Nanobody mutations against a phage tail assembly protein

The starting design was a 115-residue nanobody (VHH) that could not be placed reliably on its target, a phage tail assembly protein. All structures and binding outcomes described here were computed, and none was measured.

Target sequence: MAEIERVKIIPLTVPLEDVTQKTRYEQLELKAPTLSQAEQFYEKQAASTSLAAMRLLIALVSGTRESVLQPMDFIDFRKCEEYLLGFLTWKP

Starting nanobody: QLQLVESGGGLVQAGGSMRLSCAASRNTVLDVMGWHRQAPGKQRELVAKIARFATYYADSVKGRFTISRDNTKNTVYLQMNSLKVEDTAVYYCAAEDFKTYETYWGQGTQVTVSS

Modelled complex:
Amino acid sequence: MAEIERVKIIPLTVPLEDVTQKTRYEQLELKAPTLSQAEQFYEKQAASTSLAAMRLLIALVSGTRESVLQPMDFIDFRKCEEYLLGFLTWKP
Amino acid sequence: QLQLVESGGGLVQAGGSMRLSCAASRNTVLDVMGWHRQAPGKQRELVAKIARFATYYADSVKGRFTISRDNTKNTVYLQMNSLKVEDTAVYYCAAEDFKTYETYWGQGTQVTVSS
């Protein structure tokens, strides 16, 4: 039985900046997606691209704005993706 | 290596219906499956996509075409109703691997709508 943490802290190798809110992120806190957030992921994936859908999901579950995530280091993105794919590919 | 085999194409009268099938060589429930089409002299265009819990349709086919899948048979379908001459094209099944984002294509099946 696979265990998936309901909250995951992802340290960022390249910090992110929200200039508007004057906030610097040295880590992201990701929460297990709600049903509504997962539905938004799949709708975006069908209507656009899988990468755009995953960026949206990261924003939703971390409480950050998508614009703040745009310059995210791709390795940091892949770490977030790995955690979230655990929920999306979960098999009981 | 994912393999996709389309079937169900052929000749149909305008206003008629046709169902395309695409059999996959493995389970694709987590992948994004879709149908594209290419008419002679035109670019290939997206017709419909199905993700695990969502679908998308091009405006030109909304209300007439329905994408669906049967995960027990590893098969995706395109039900095409109220066909028009402009729907004439080669229809390709496509799959995007959910882990690698790599897209795999079938060899295509011809759909011809005559007036």

Residues are numbered sequentially along each chain, not by an antibody scheme. All mutations are in the nanobody, and each variant was made from the best design so far.

The first variant, K49I, replaced a CDR2 lysine with a branched hydrophobic residue. With no settled starting pose, the lysine had no contacts to assign. Predicted affinity fell, and the starting design was kept. The variant could not be placed reliably either, so contacts offer no explanation.

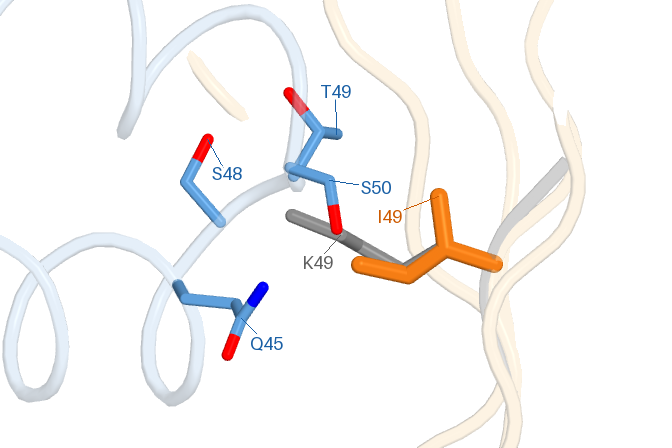
K49I near target Q45, S48, T49 and S50, with the old binder laid onto the new pose, the old side chain gray, the new one orange and target residues blue. Throughout, dashed lines are the polar contacts of just the one model drawn; the text follows the consensus of the predictions, so the two can differ.

F53Y added a hydroxyl to a CDR2 phenylalanine whose partners were likewise unknown. The modelled interaction got stronger, and this became the best design so far. The nanobody now took a definite pose, with Y53 against Y42 on a target helix. Tyrosine keeps the aromatic ring while making its edge more polar, which may suit a partly exposed contact.

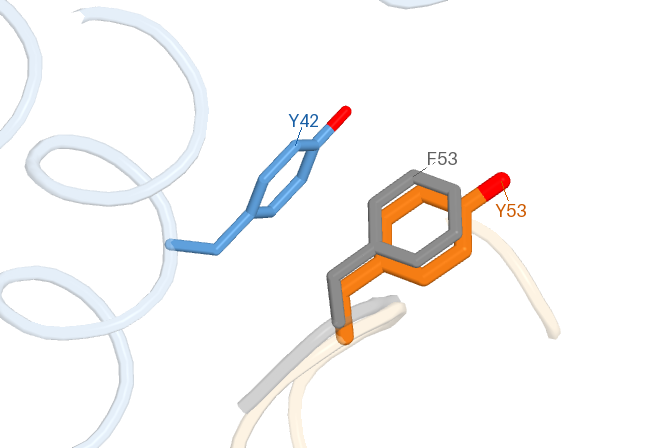
F53Y beside target Y42.

V29I slightly enlarged a CDR1 valine that had no consistent contact with the target. Predicted affinity was about the same, and V29 stayed. The isoleucine only grazed target T89. Elsewhere, nanobody E96 gained a hydrogen bond to the backbone of target S50 and nanobody F98 met target F41 and S50, while nanobody K49 lost its bond to the backbone of target A46. These shifts may have offset one another.

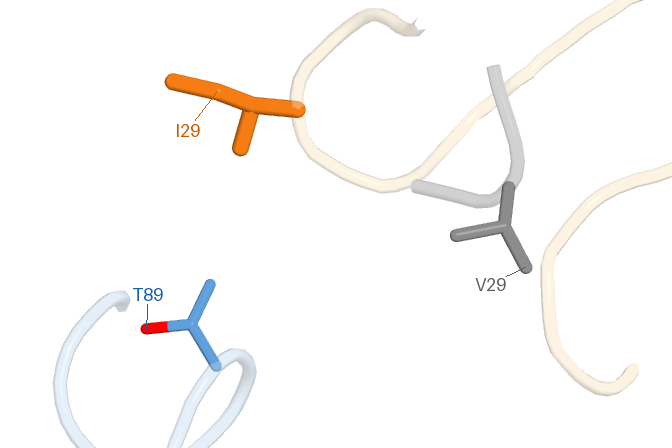
V29I near target T89, with the old binder laid onto the new pose.

Y53M exchanged the ring resting on target Y42 for a flexible methionine. This variant underperformed in silico and was dropped. Its pose was no longer well defined, suggesting that a hydrophobic chain alone could not stand in for tyrosine against the target's ring.

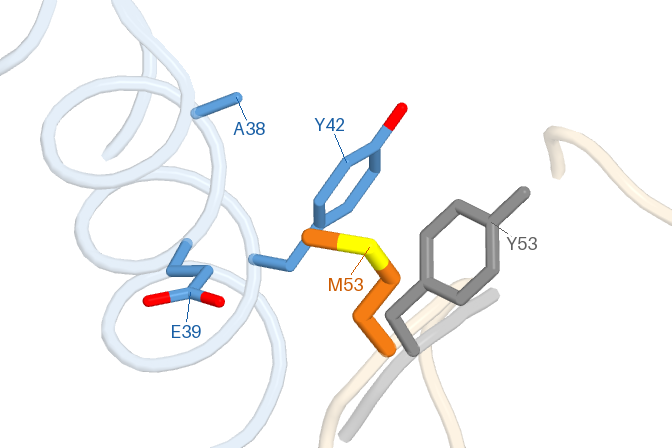
Y53M with target A38, E39 and Y42.

K49M removed the charged amino group of a lysine that lay against target A46 and hydrogen bonded to the backbone of A46 and S48. Predicted affinity fell sharply, so K49 was retained. No reliable pose remained. Methionine has a similar reach but cannot donate hydrogen bonds to backbone carbonyls, a shortcoming it shares with the isoleucine tried earlier and a likely reason for both results.

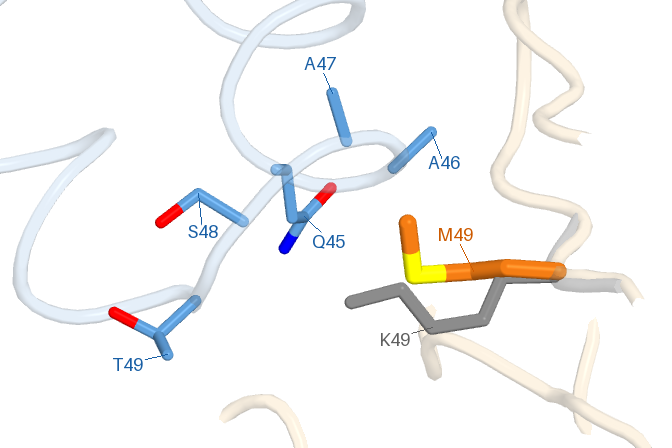
K49M laid onto the earlier design's pose, beside target Q45, A46, A47, S48 and T49.

V29F, R52L and K99L put a hydrophobic substitution in each CDR. V29 had no regular partner, R52 lay against target Y42 and hydrogen bonded to the backbone of L88, and K99 bonded through its own backbone to target R78. The modelled interaction got weaker, and none of the three was kept. The variant's placement was uncertain. Leucine cannot reproduce arginine's side-chain hydrogen bonding, which may have contributed, but the mutations were not separated.

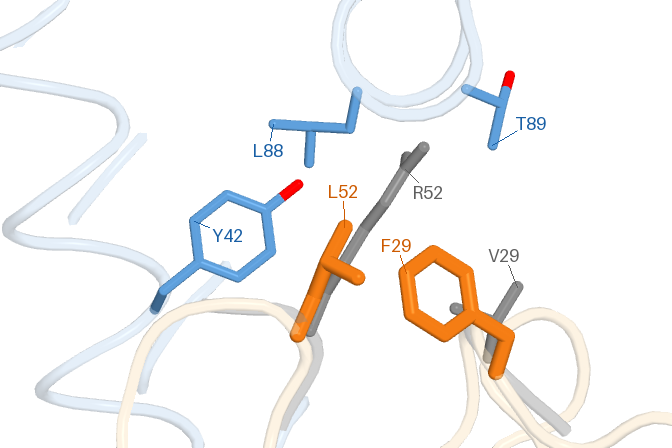
R52L and V29F with target Y42, L88 and T89.

Y56I changed a CDR2 tyrosine that covered target A46 and A47. Predicted affinity dropped, and the mutation was discarded. Isoleucine reached the same alanines, while nanobody E96 gained a bond to the backbone of target S50 and nanobody F98 met target L85. These contacts do not account for the decline.

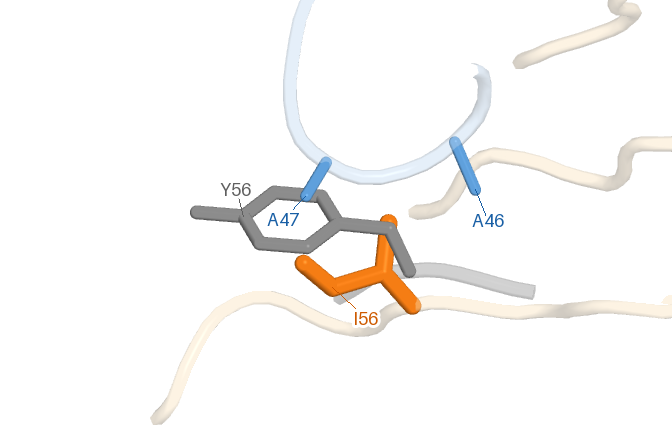
Y56I beside target A46 and A47.

The next variant combined T55A in CDR2 with D97P and F98L in CDR3. T55 had brushed target A46, D97 had no lasting contact, and F98 had rested on target T89. The combination outperformed the best design so far in silico, and all three mutations were carried forward. A55 still brushed A46, P97 found no steady partner, and L98 lightly touched target L85 and T89. New packing appeared between nanobody A51 and target Q45, and between nanobody K99 and target L85. Proline may have stiffened CDR3 in a useful shape, though no single mutation can take the credit.

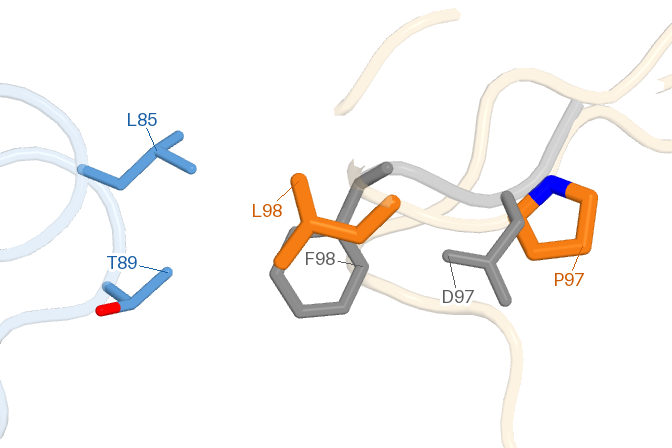
F98L and D97P near target L85 and T89.

Y56N put a small polar amide in place of the ring over target A46 and A47. Predicted affinity rose, making this the best design so far. Asparagine packed against the same alanines as tyrosine and isoleucine had, so the partners alone do not explain the order. One possibility is that this spot is partly exposed to water and suits a compact polar residue better than a large or greasy one.

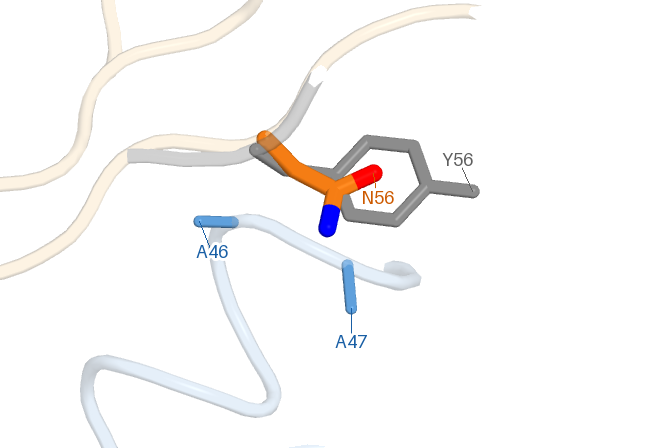
Y56N beside target A46 and A47.

R52G, Y53L and E96G were introduced together. R52 and Y53 had both leaned on target Y42, R52 had also bonded to the backbone of target L88, and E96 in CDR3 had hydrogen bonded to target S50. The modelled interaction became far weaker, and the set was rejected. The nanobody lost its defined pose. Two glycines remove interacting side chains and loosen the loops, while leucine removes a ring, and any of these could have mattered.

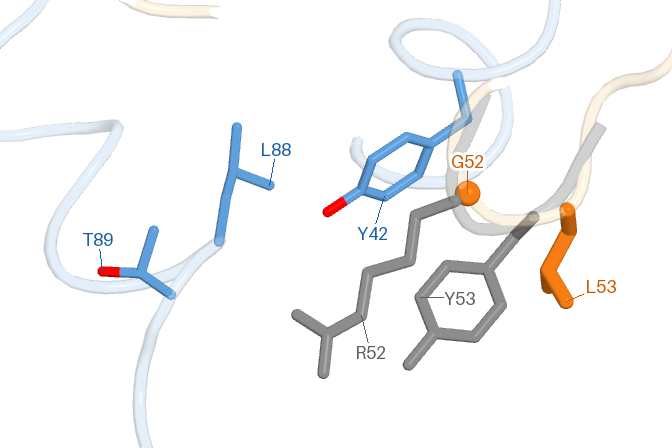
R52G and Y53L laid onto the earlier design's pose, with target Y42, L88 and T89.

Another variant carried A54Y, E96Q and K99W. A54 had sat against target Y42 and E43, E96 had bonded to target S50, and K99 had packed on target L85 while its backbone bonded to R78. Predicted affinity fell steeply, leaving the best design so far unchanged. No dependable pose emerged. Crowding by the two large rings and loss of the charge at 96 are both plausible causes.

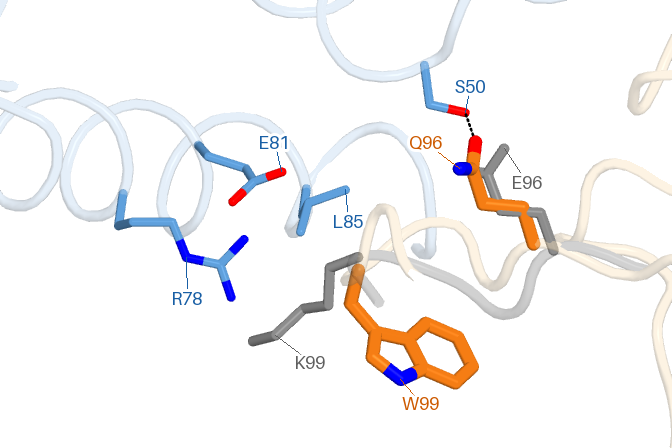
K99W and E96Q among target S50, R78, E81 and L85.

K99Y changed only that CDR3 lysine, with its contacts to target R78 and L85. It underperformed by a wide margin in silico and was not kept. Tyrosine lay against target L85 and T89, but the backbone bond to R78 was gone. The ring may have shifted the loop, and the positive charge may also have been missed. The variants with leucine or tryptophan here fit either reading, although they carried other mutations.

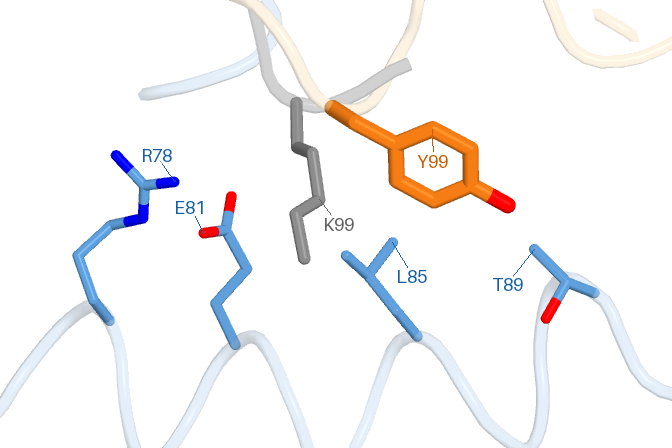
K99Y with target R78, E81, L85 and T89.

L30Y, Y53I and A54L altered CDR1 and CDR2 at once. L30 had rested on target T89, Y53 on target Y42, and A54 on target Y42 and E43. The result was a much weaker modelled interaction, and all three were discarded. Y30 reached target T89 and K91, and L54 kept alanine's partners, but I53 made no stable contact. Nanobody K49 gained a bond to the backbone of target Q45, nanobody R52 gained one to Y42, and nanobody A51 met target A46. Losing the ring at 53 may have outweighed these additions, in keeping with Y53M, though the other mutations could share the blame.

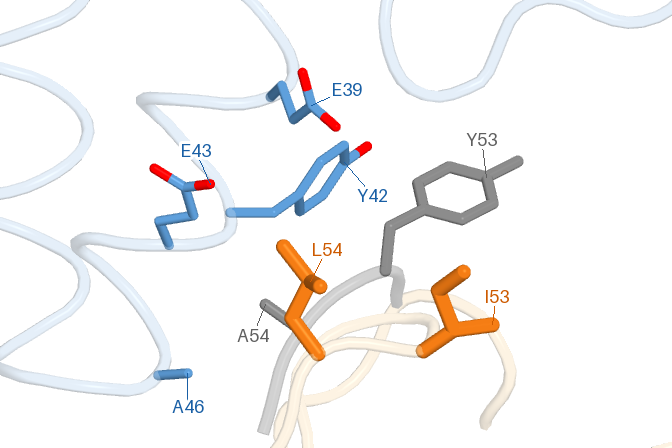
A54L and Y53I with target E39, Y42, E43 and A46.

Y57E placed a negative charge at a CDR2 position where tyrosine had no persistent target contact. Predicted affinity rose, and the mutation joined the best design so far. Glutamate had no regular partner either, so direct contacts do not explain the gain. An effect on loop shape or overall charge is possible.

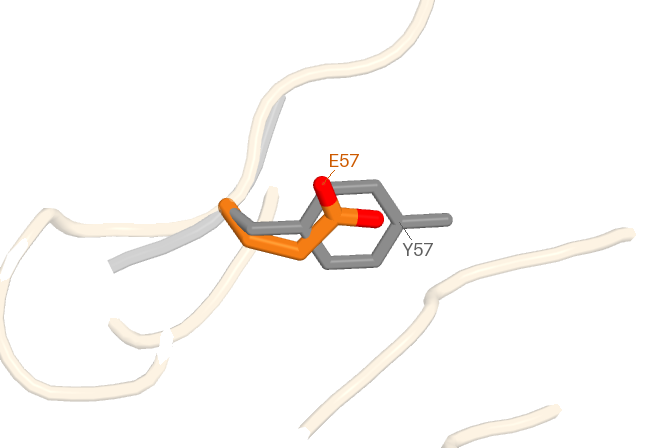
Y57E, with no target residue close enough to be drawn.

A55S added a hydroxyl to the alanine that skimmed target A46. The modelled interaction was essentially unchanged, and A55 stayed. Serine skimmed the same residue, as threonine once had, which suggests that this marginal position tolerates several small side chains.

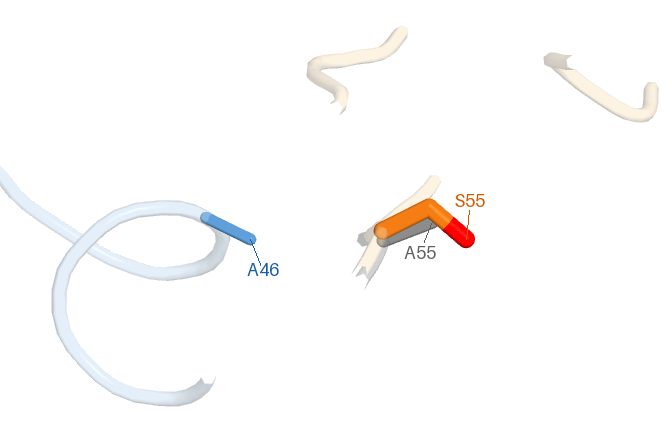
A55S beside target A46.

E96T shortened and neutralized the glutamate that hydrogen bonded to target S50. A large fall in predicted affinity followed, and E96 was retained. Threonine made no consistent target contact. CDR3 also lost a salt bridge from K99 to target E82 and the packing of Y101 on target R78. The glutamate may therefore help hold the rest of the loop against the target.

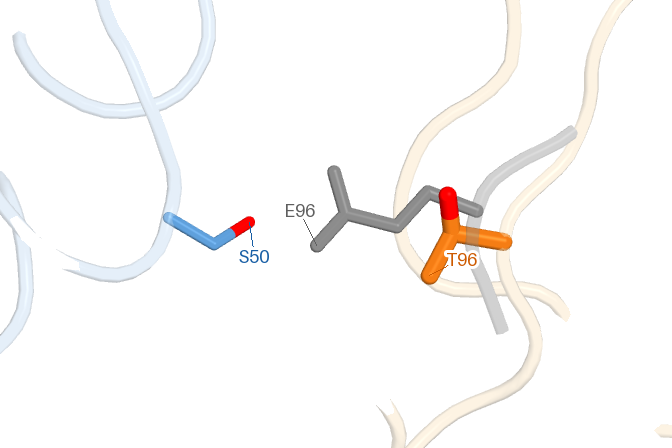
E96T near target S50.

R52N substituted a short amide for the arginine that lay along target Y42 and bonded to the backbone of L88. The modelled interaction weakened greatly, so R52 stayed. Asparagine still touched Y42, but the L88 bond disappeared, as did the contact between nanobody Y101 and target R78. Arginine's length probably lets it span Y42 and L88, which would also fit the earlier variants containing leucine or glycine here.

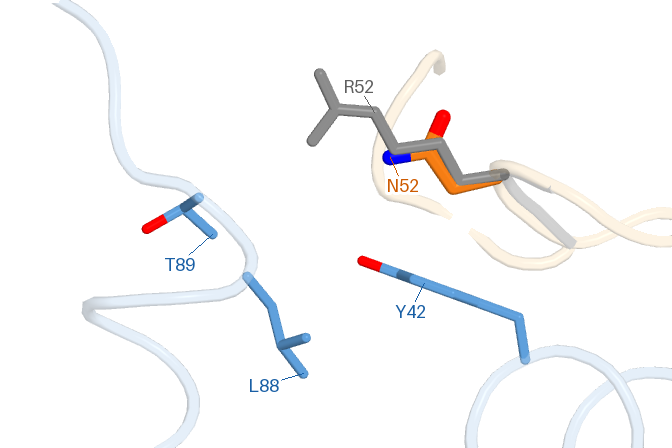
R52N with target Y42, L88 and T89.

A51W, E96Y and Y101W brought in three large aromatic residues. A51 had packed against target Q45, and E96 had bonded to target S50. Y101, in CDR3, had nestled among target S50, L51, R78 and E81, with a hydrogen bond to E81. The variant underperformed heavily in silico and was set aside. It had no trustworthy pose. Crowding at 51 and the loss of polar groups at 96 and 101 are reasonable suspects that cannot be told apart here.

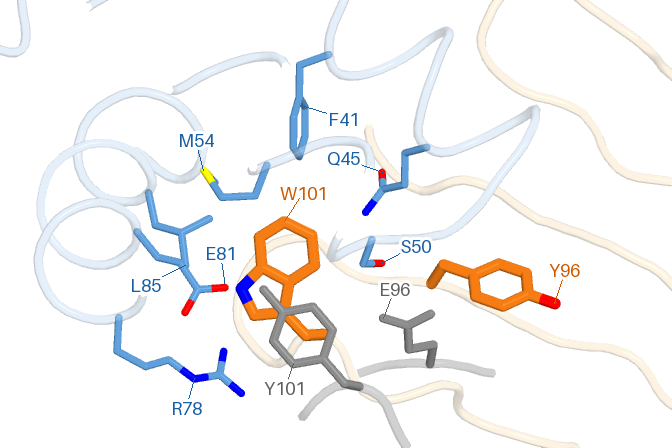
Y101W and E96Y among target F41, Q45, S50, M54, R78, E81 and L85.

E96Q, this time alone, swapped the glutamate bonded to target S50 for a neutral amide of nearly the same size. Predicted affinity fell sharply, and the glutamate was kept. Glutamine still hydrogen bonded to S50, yet the salt bridge from nanobody K99 to target E82 and the contact of nanobody Y101 with target R78 were lost, just as with threonine. This points to the carboxylate itself as important for seating CDR3.

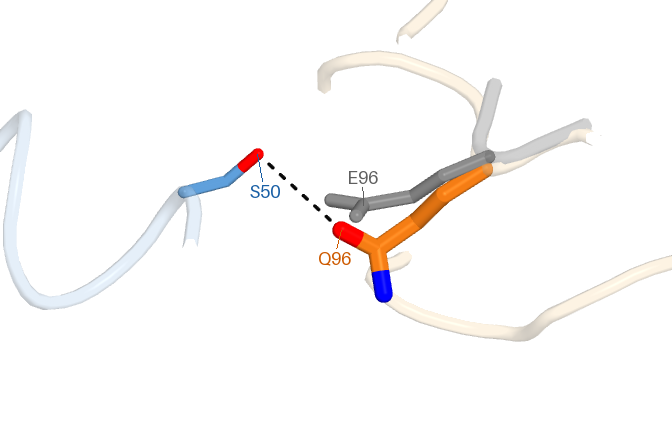
E96Q beside target S50.

The best design overall was the one produced by Y57E, carrying F53Y, T55A, Y56N, Y57E, D97P and F98L. Its predicted affinity was far above that of the starting design, and its interface was modelled with confidence.

Final nanobody: QLQLVESGGGLVQAGGSMRLSCAASRNTVLDVMGWHRQAPGKQRELVAKIARYAANEADSVKGRFTISRDNTKNTVYLQMNSLKVEDTAVYYCAAEPLKTYETYWGQGTQVTVSS

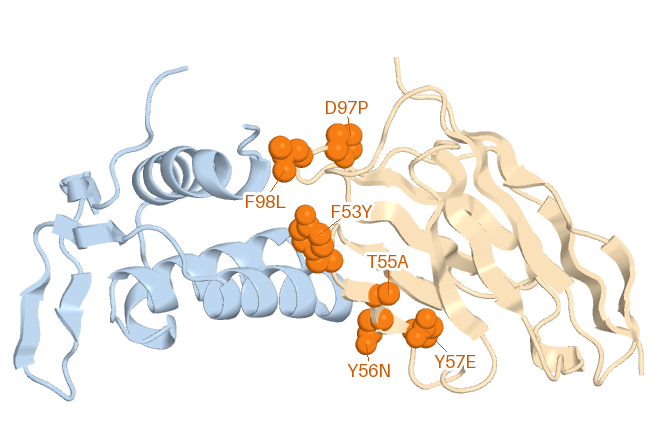
The whole final complex, with the target pale blue, the nanobody pale orange and the side chains that differ from the start as orange spheres.

The predictions favor a binder that holds two helical stretches of this target. Along target Y42 to S48, CDR2 does most of the work. The preferred residues are a lysine at 49 to bond to the backbone of target Q45 and S48, an arginine at 52 to reach from target Y42 to the backbone of L88, and a tyrosine at 53 against Y42. Alanines at 51 and 54 fit close to the helix, and asparagine at 56 is favored over tyrosine or isoleucine beside target A46 and A47. CDR1 adds hydrophobic support, with L30 on target T89 and V32 on target Q45.

Around target S50 and R78 to L85, the models favor a CDR3 with glutamate at 96 for S50, lysine at 99 for R78, E82 and L85, and tyrosine at 101 to pack broadly and bond to E81. Nanobody positions 30, 51, 54 and 101 were changed only in combinations, and 32 never, so their preferences are less certain. Away from the main contacts, the predictions support glutamate at 57, a small residue at 55, and P97 with L98 as part of a group. They argue against neutralizing 49 or 96, shortening 52, giving up the ring at 53, or placing an aromatic residue at 99.